# Side-chain changes in a minibinder against an ArsR-family regulator

The target is a DNA-binding transcriptional regulator of the ArsR family from Clostridiaceae, or possibly one domain of it.

Target sequence: MNIDTIYEKKILCEFVYSPLKEMLCALHVLYKSDHHLHRKTWIDTVNEHMSQELKKEIIEVGEFTEGYIVPLDFMIAFAECNNLSVLSSIEFLEDVPLYKITKIIKTYDINRKITEAQYSRLINLLKSFYINVFSHELKYIEPMMVRVLKKKSSYAKEKGIMALIDSIHERIKIEDEEIVFYKYREFRMKWADIKKITINISTFISPHLLLGYNKNSLDLTVLLELQHYEKEAPKDLEKVLKALGDGTRLRILKEISKKGKTTQELSTILNVSEAAVSKALKLLYQAKIVDKKRSGNYLIYTLNKLQIDYLPYKIYEYLMR

The site consisted largely of loops, bordered by helix and strand, and mixed charged side chains with histidine and tyrosine rings. The binder was a 63-residue protein built from strands and loops.

Starting binder: MKKVPVLANSKDGKAEFIDAEVYHDENSGYAYYIDENGKKIKLFYEYDESGKEVYVASPKDRK

All structures and outcomes here came from prediction, and none was measured. Each design was made from the incumbent, the best design up to that point, and compared with it.

## E26I

The E26I change was predicted to be neutral. Binder residue 26 lay in a loop and made no steady target contact as either glutamate or isoleucine, so the new hydrophobic group apparently had nothing to cover. Glu26 stayed.

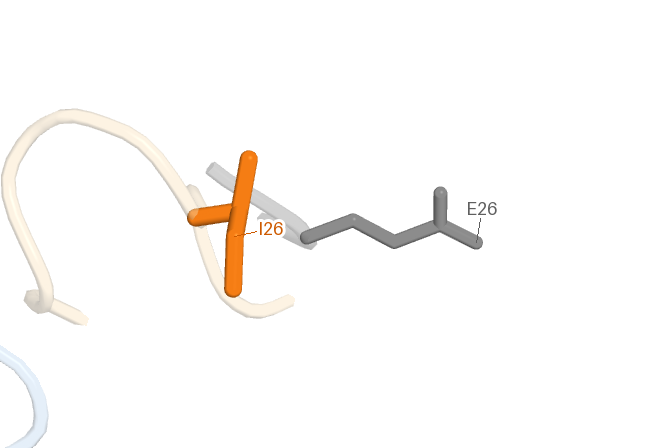
E26I, with no target residue near enough to draw; in the close-ups, old side chains are gray, new ones orange and target residues blue. The close-ups each come from a single predicted structure, whose polar contacts are dashed; a bond that most other predictions lack is treated as absent in the text.

## F44K and Y45H

Together, F44K and Y45H were computed to be unfavorable. In the incumbent's sixth strand, Phe44 packed against target His169, Glu170, Arg171 and Pro207, while Tyr45 lay against His35 and His208. The variant could not be placed on the target with confidence. Trading these large rings for a flexible cation and a smaller, more polar ring probably removed important packing, though the blame could not be divided. Neither change was kept.

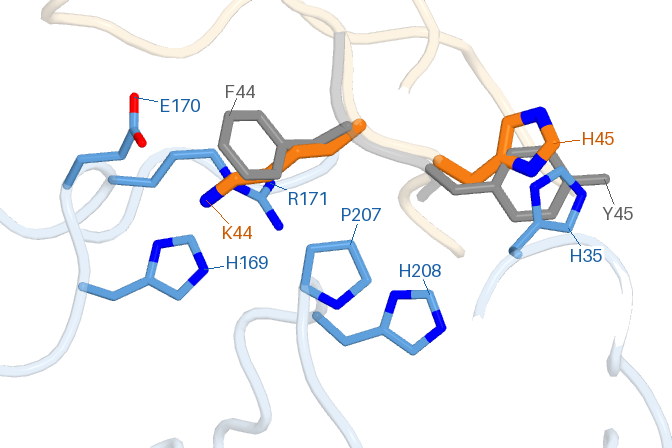
F44K and Y45H laid onto the earlier pose, with target His35, His169, Glu170, Arg171, Pro207 and His208.

## G29S

By the score, G29S was far superior. Gly29, in the binder's fourth strand, had only grazed target Leu37. Serine hydrogen-bonded to the Leu37 backbone and packed against Pro207. A small hydroxyl-bearing side chain seemed well suited to bridging these two loops, and it may also have steadied the strand. This design became the incumbent.

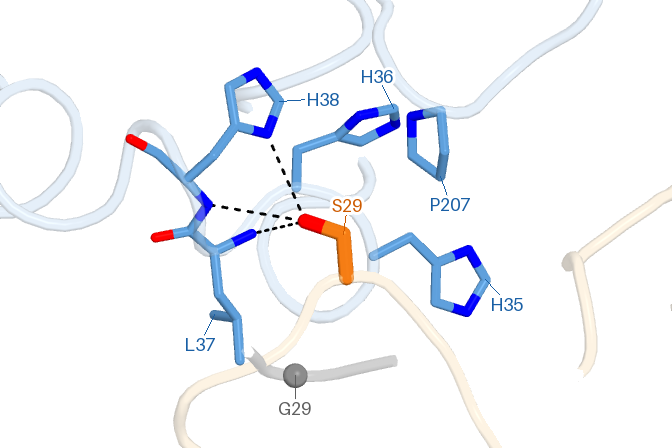
G29S with target His35, His36, Leu37, His38 and Pro207.

## P59Y

P59Y was predicted to be deleterious. Pro59, in a binder loop, rested on target Arg171 and Tyr182. Tyrosine kept the Tyr182 contact but exchanged Arg171 for Lys173. The loss of Arg171 packing, or of proline's restraint on the backbone, may have outweighed anything the larger ring offered. Pro59 was retained.

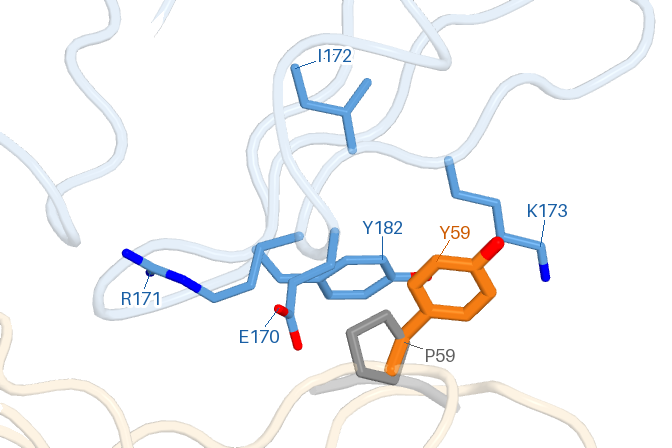
P59Y with target Glu170, Arg171, Ile172, Lys173 and Tyr182.

## N27D and A57I

Combining N27D with A57I left the score essentially unchanged. Both positions lay in binder loops. Asn27 had brushed target Leu37, whereas aspartate made no steady contact, and neither residue at 57 engaged the target.

The pose nevertheless shifted. Binder Ser29 gave up its bond to Leu37 for packing on His38 and hydrogen bonds to Ser206 and Glu225, while binder Glu49 lost its hydrogen bond to Tyr184. Gains and losses may have cancelled, and the incumbent stood.

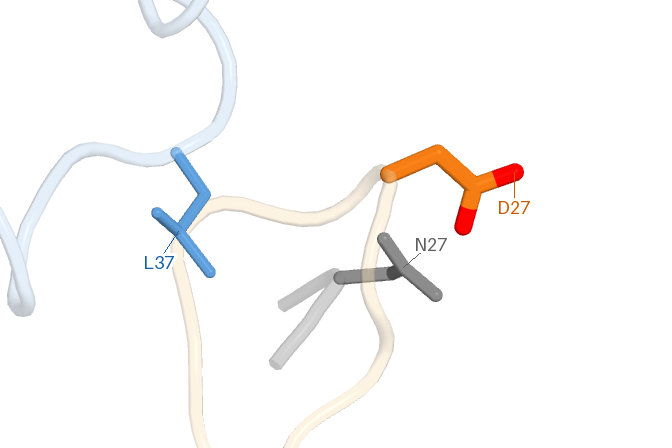
N27D with target Leu37.

## S10I and A57I

The pairing of S10I with A57I was computed to be favorable. Ser10, in the binder's first strand, had made no steady contact; isoleucine packed on target Arg185, plausibly using the aliphatic part of that side chain. Ile57 just reached Arg171, where alanine had made no lasting contact.

The pose moved here too. Binder Tyr45 gained packing on Pro207 and His208, Ser29 and Tyr30 left Pro207, and Ser29 traded its Leu37 bond for contact with His38. Ile10 looked the likelier contributor, but neither change was tested alone. Both were carried forward.

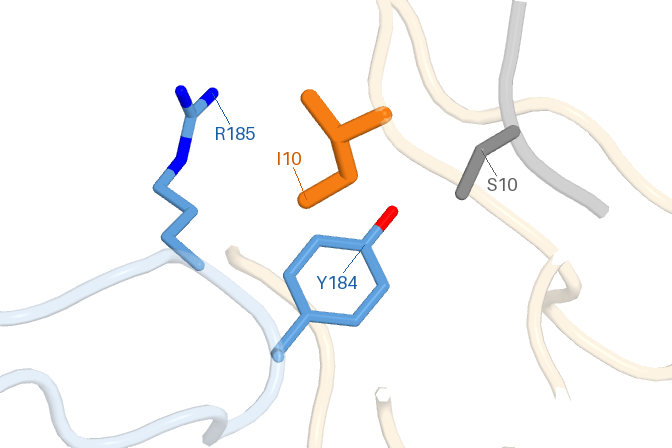
S10I with target Tyr184 and Arg185, the old binder laid onto the new pose.

## R62Y

R62Y was predicted to be beneficial and gave the next incumbent. In the binder's terminal loop, arginine and tyrosine both packed on target Tyr182. An aromatic ring may have matched that partner better, while also removing a positive charge from a lysine- and arginine-rich neighborhood. Elsewhere, binder Ile10 gained contact with Glu186, and Glu46 lost contact with Tyr184.

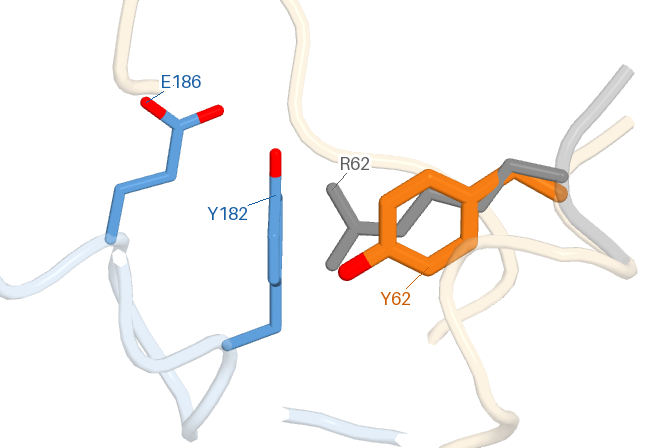
R62Y with target Tyr182 and Glu186.

## E26D

Shortening the binder's loop glutamate with E26D was computed to make no real difference. Glu26 by now skimmed target Lys40, and aspartate had no steady partner. As with isoleucine earlier, the position seemed too peripheral to matter, and the change was dropped.

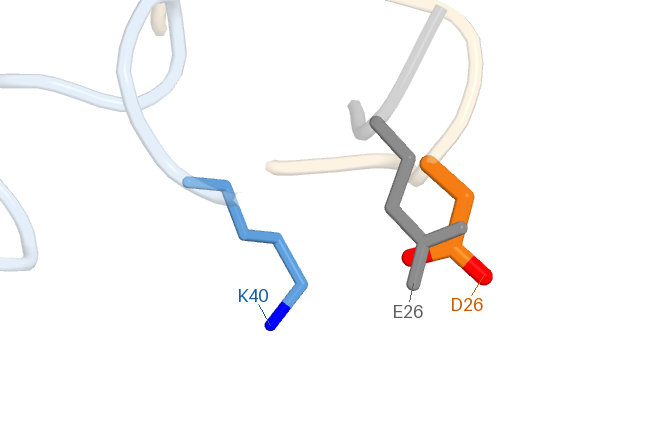
E26D with target Lys40.

## F44R

F44R was predicted to be strongly deleterious. The binder's phenyl ring had been seated among target His169, Glu170, Arg171 and Pro207; with arginine, no reliable binding pose emerged. Although Glu170 might have looked like a salt-bridge partner, the patch appeared to need a nonpolar ring, and Arg171 could have repelled a cation. This agreed with the earlier lysine variant, now without a second change to cloud it. Phe44 remained.

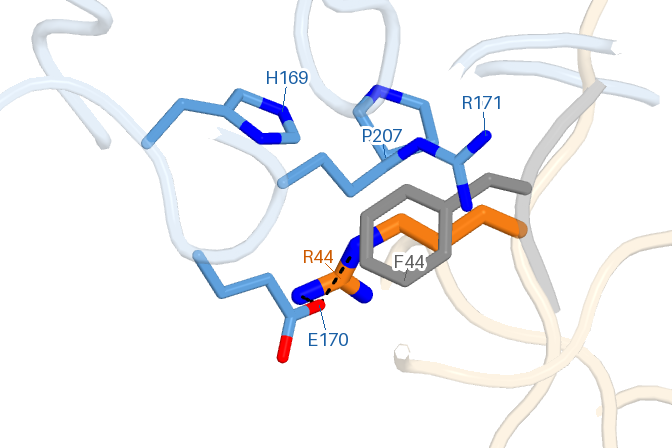
F44R with target His169, Glu170, Arg171 and Pro207.

## S58P

The S58P design was markedly inferior by the score and was discarded. Ser58, in a binder loop, packed on target Glu170 and hydrogen-bonded to both its backbone and its side chain. Proline, which has neither a hydroxyl nor an amide hydrogen, kept only the packing. Binder Lys42 gained a salt bridge to Glu170, Asp61 moved away from that like charge, and Tyr30 regained Pro207, but these apparently could not replace the serine's bonds.

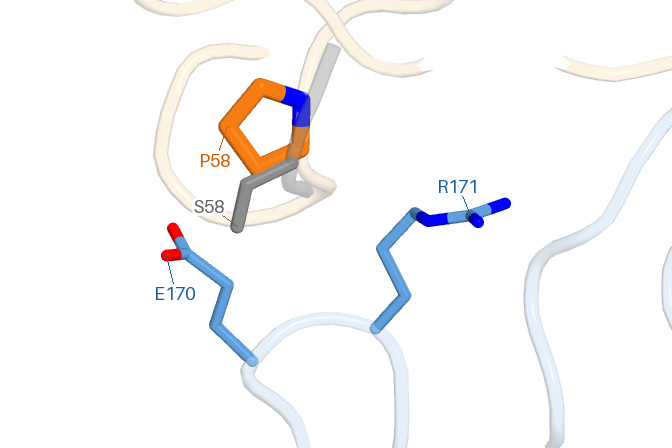
S58P with target Glu170 and Arg171.

## E46D

Though conservative, E46D was computed to be unfavorable. From the sixth strand, binder Glu46 both packed against and formed salt bridges with target Arg171 and Lys183. Aspartate preserved the bridges but lost the Arg171 packing, suggesting that length mattered as well as charge. The backbone hydrogen bond from binder Gly13 to target Arg185 also disappeared, while Lys42 gained a bridge to Glu170 and Tyr45 a backbone bond to His208. Glu46 was kept.

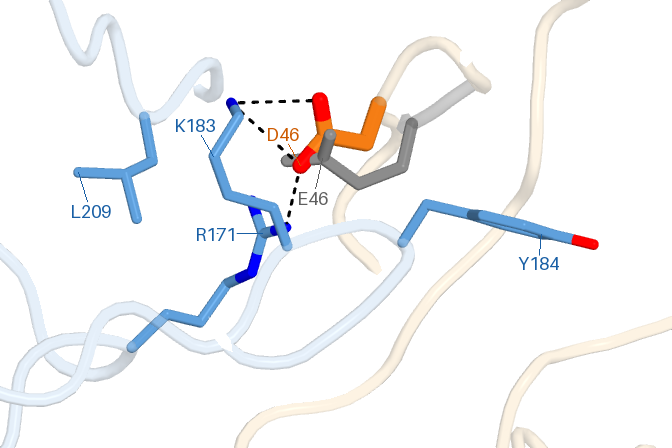
E46D with target Arg171, Lys183, Tyr184 and Leu209.

## D48K

Reversing a charge in the same strand, D48K, was predicted to be deleterious. Both side chains packed on target Tyr184, but lysine brought a positive charge toward a loop already carrying Lys183 and Arg185. That may explain why binder Gly13 lost its bond to Arg185 and Val54 left Tyr184. Ser58 also lost its bond to the Glu170 backbone. New contacts from binder Ser29, Lys42 and Tyr47 did not compensate, so Asp48 stayed.

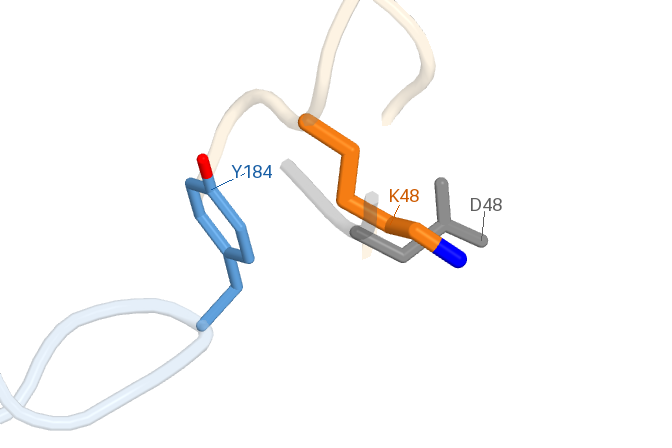
D48K with target Tyr184.

## I10Y and S29T

The design carrying I10Y and S29T was inferior by the score. Binder Ile10 had packed on target Arg185 and Glu186. Tyrosine extended this to Tyr182 and Tyr184 and hydrogen-bonded to the backbones of Lys183 and Tyr184. Thr29, like serine, rested on His38. The Gly13 bond to Arg185 was lost, but the otherwise richer contacts did not readily explain the result, and either change could have been responsible. Both were set aside.

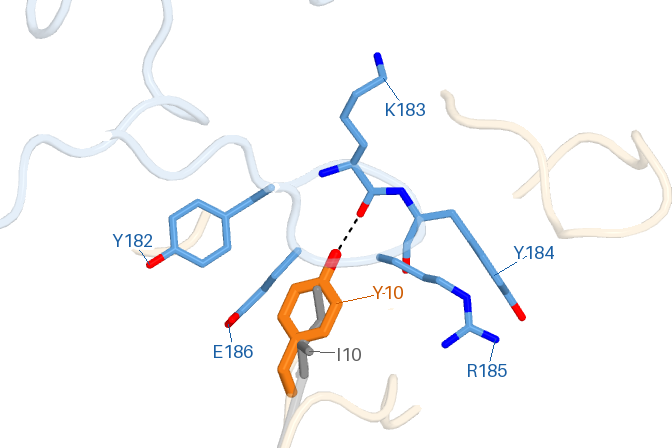
I10Y with target Tyr182, Lys183, Tyr184, Arg185 and Glu186.

## I10V and E21P

I10V with E21P was computed to be unfavorable, and the incumbent held. The shorter valine touched target Glu186 but no longer Arg185. Binder Gly13 again lost its Arg185 bond, while Glu46 regained Tyr184. Loop position 21 made no steady contact as glutamate or proline. A looser hold on Arg185 was a plausible cause, though proline could also have altered the binder's backbone.

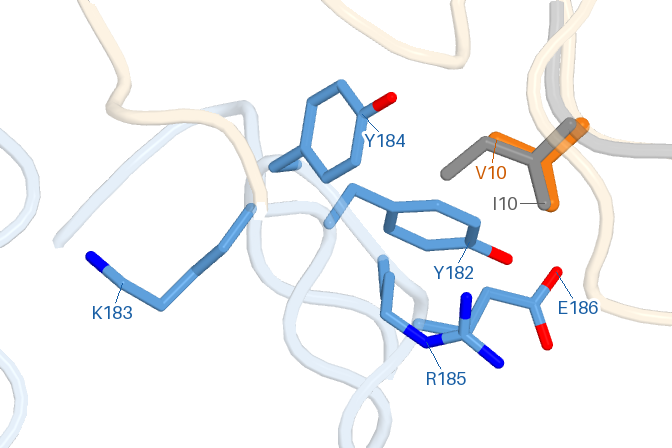
I10V with target Tyr182, Lys183, Tyr184, Arg185 and Glu186.

## What the target wants from a binder

The best design carried S10I, G29S, A57I and R62Y. It was far superior to the start by the score, and its interface was predicted with confidence.

Final binder: MKKVPVLANIKDGKAEFIDAEVYHDENSSYAYYIDENGKKIKLFYEYDESGKEVYVISPKDYK

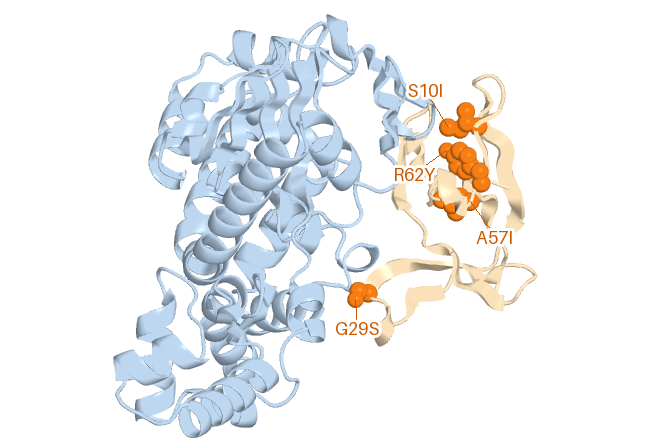
The final complex, with the target pale blue, the binder pale orange and side chains that differ from the start as orange spheres.

The predictions favored a nonpolar ring at binder position 44, against target His169, Glu170, Arg171 and Pro207, and a hydrogen-bonding serine at 58 for Glu170. They preferred a full-length glutamate at 46 between Arg171 and Lys183, aspartate over lysine at 48, and Pro59 and Tyr62 against Tyr182. Serine was much better than glycine at 29, where it finally rested on His38.

The support for Tyr45, against target His35, Pro207 and His208, and for Ile10, on Arg185 and Glu186, came only from paired changes. Binder Leu7, Ala15, Phe17 and Val54 surrounded target Tyr184, while Glu49, Glu53 and Lys60 paired with Arg185, Lys32 and Glu170, respectively, but none was varied.

The models argued against positive charge at binder positions 44 and 48, proline at 58, tyrosine at 59 and a shorter acid at 46. Several inferior designs also lost the Gly13 backbone bond to Arg185, so it appeared worth preserving, whereas the changes at position 26 offered no predicted gain.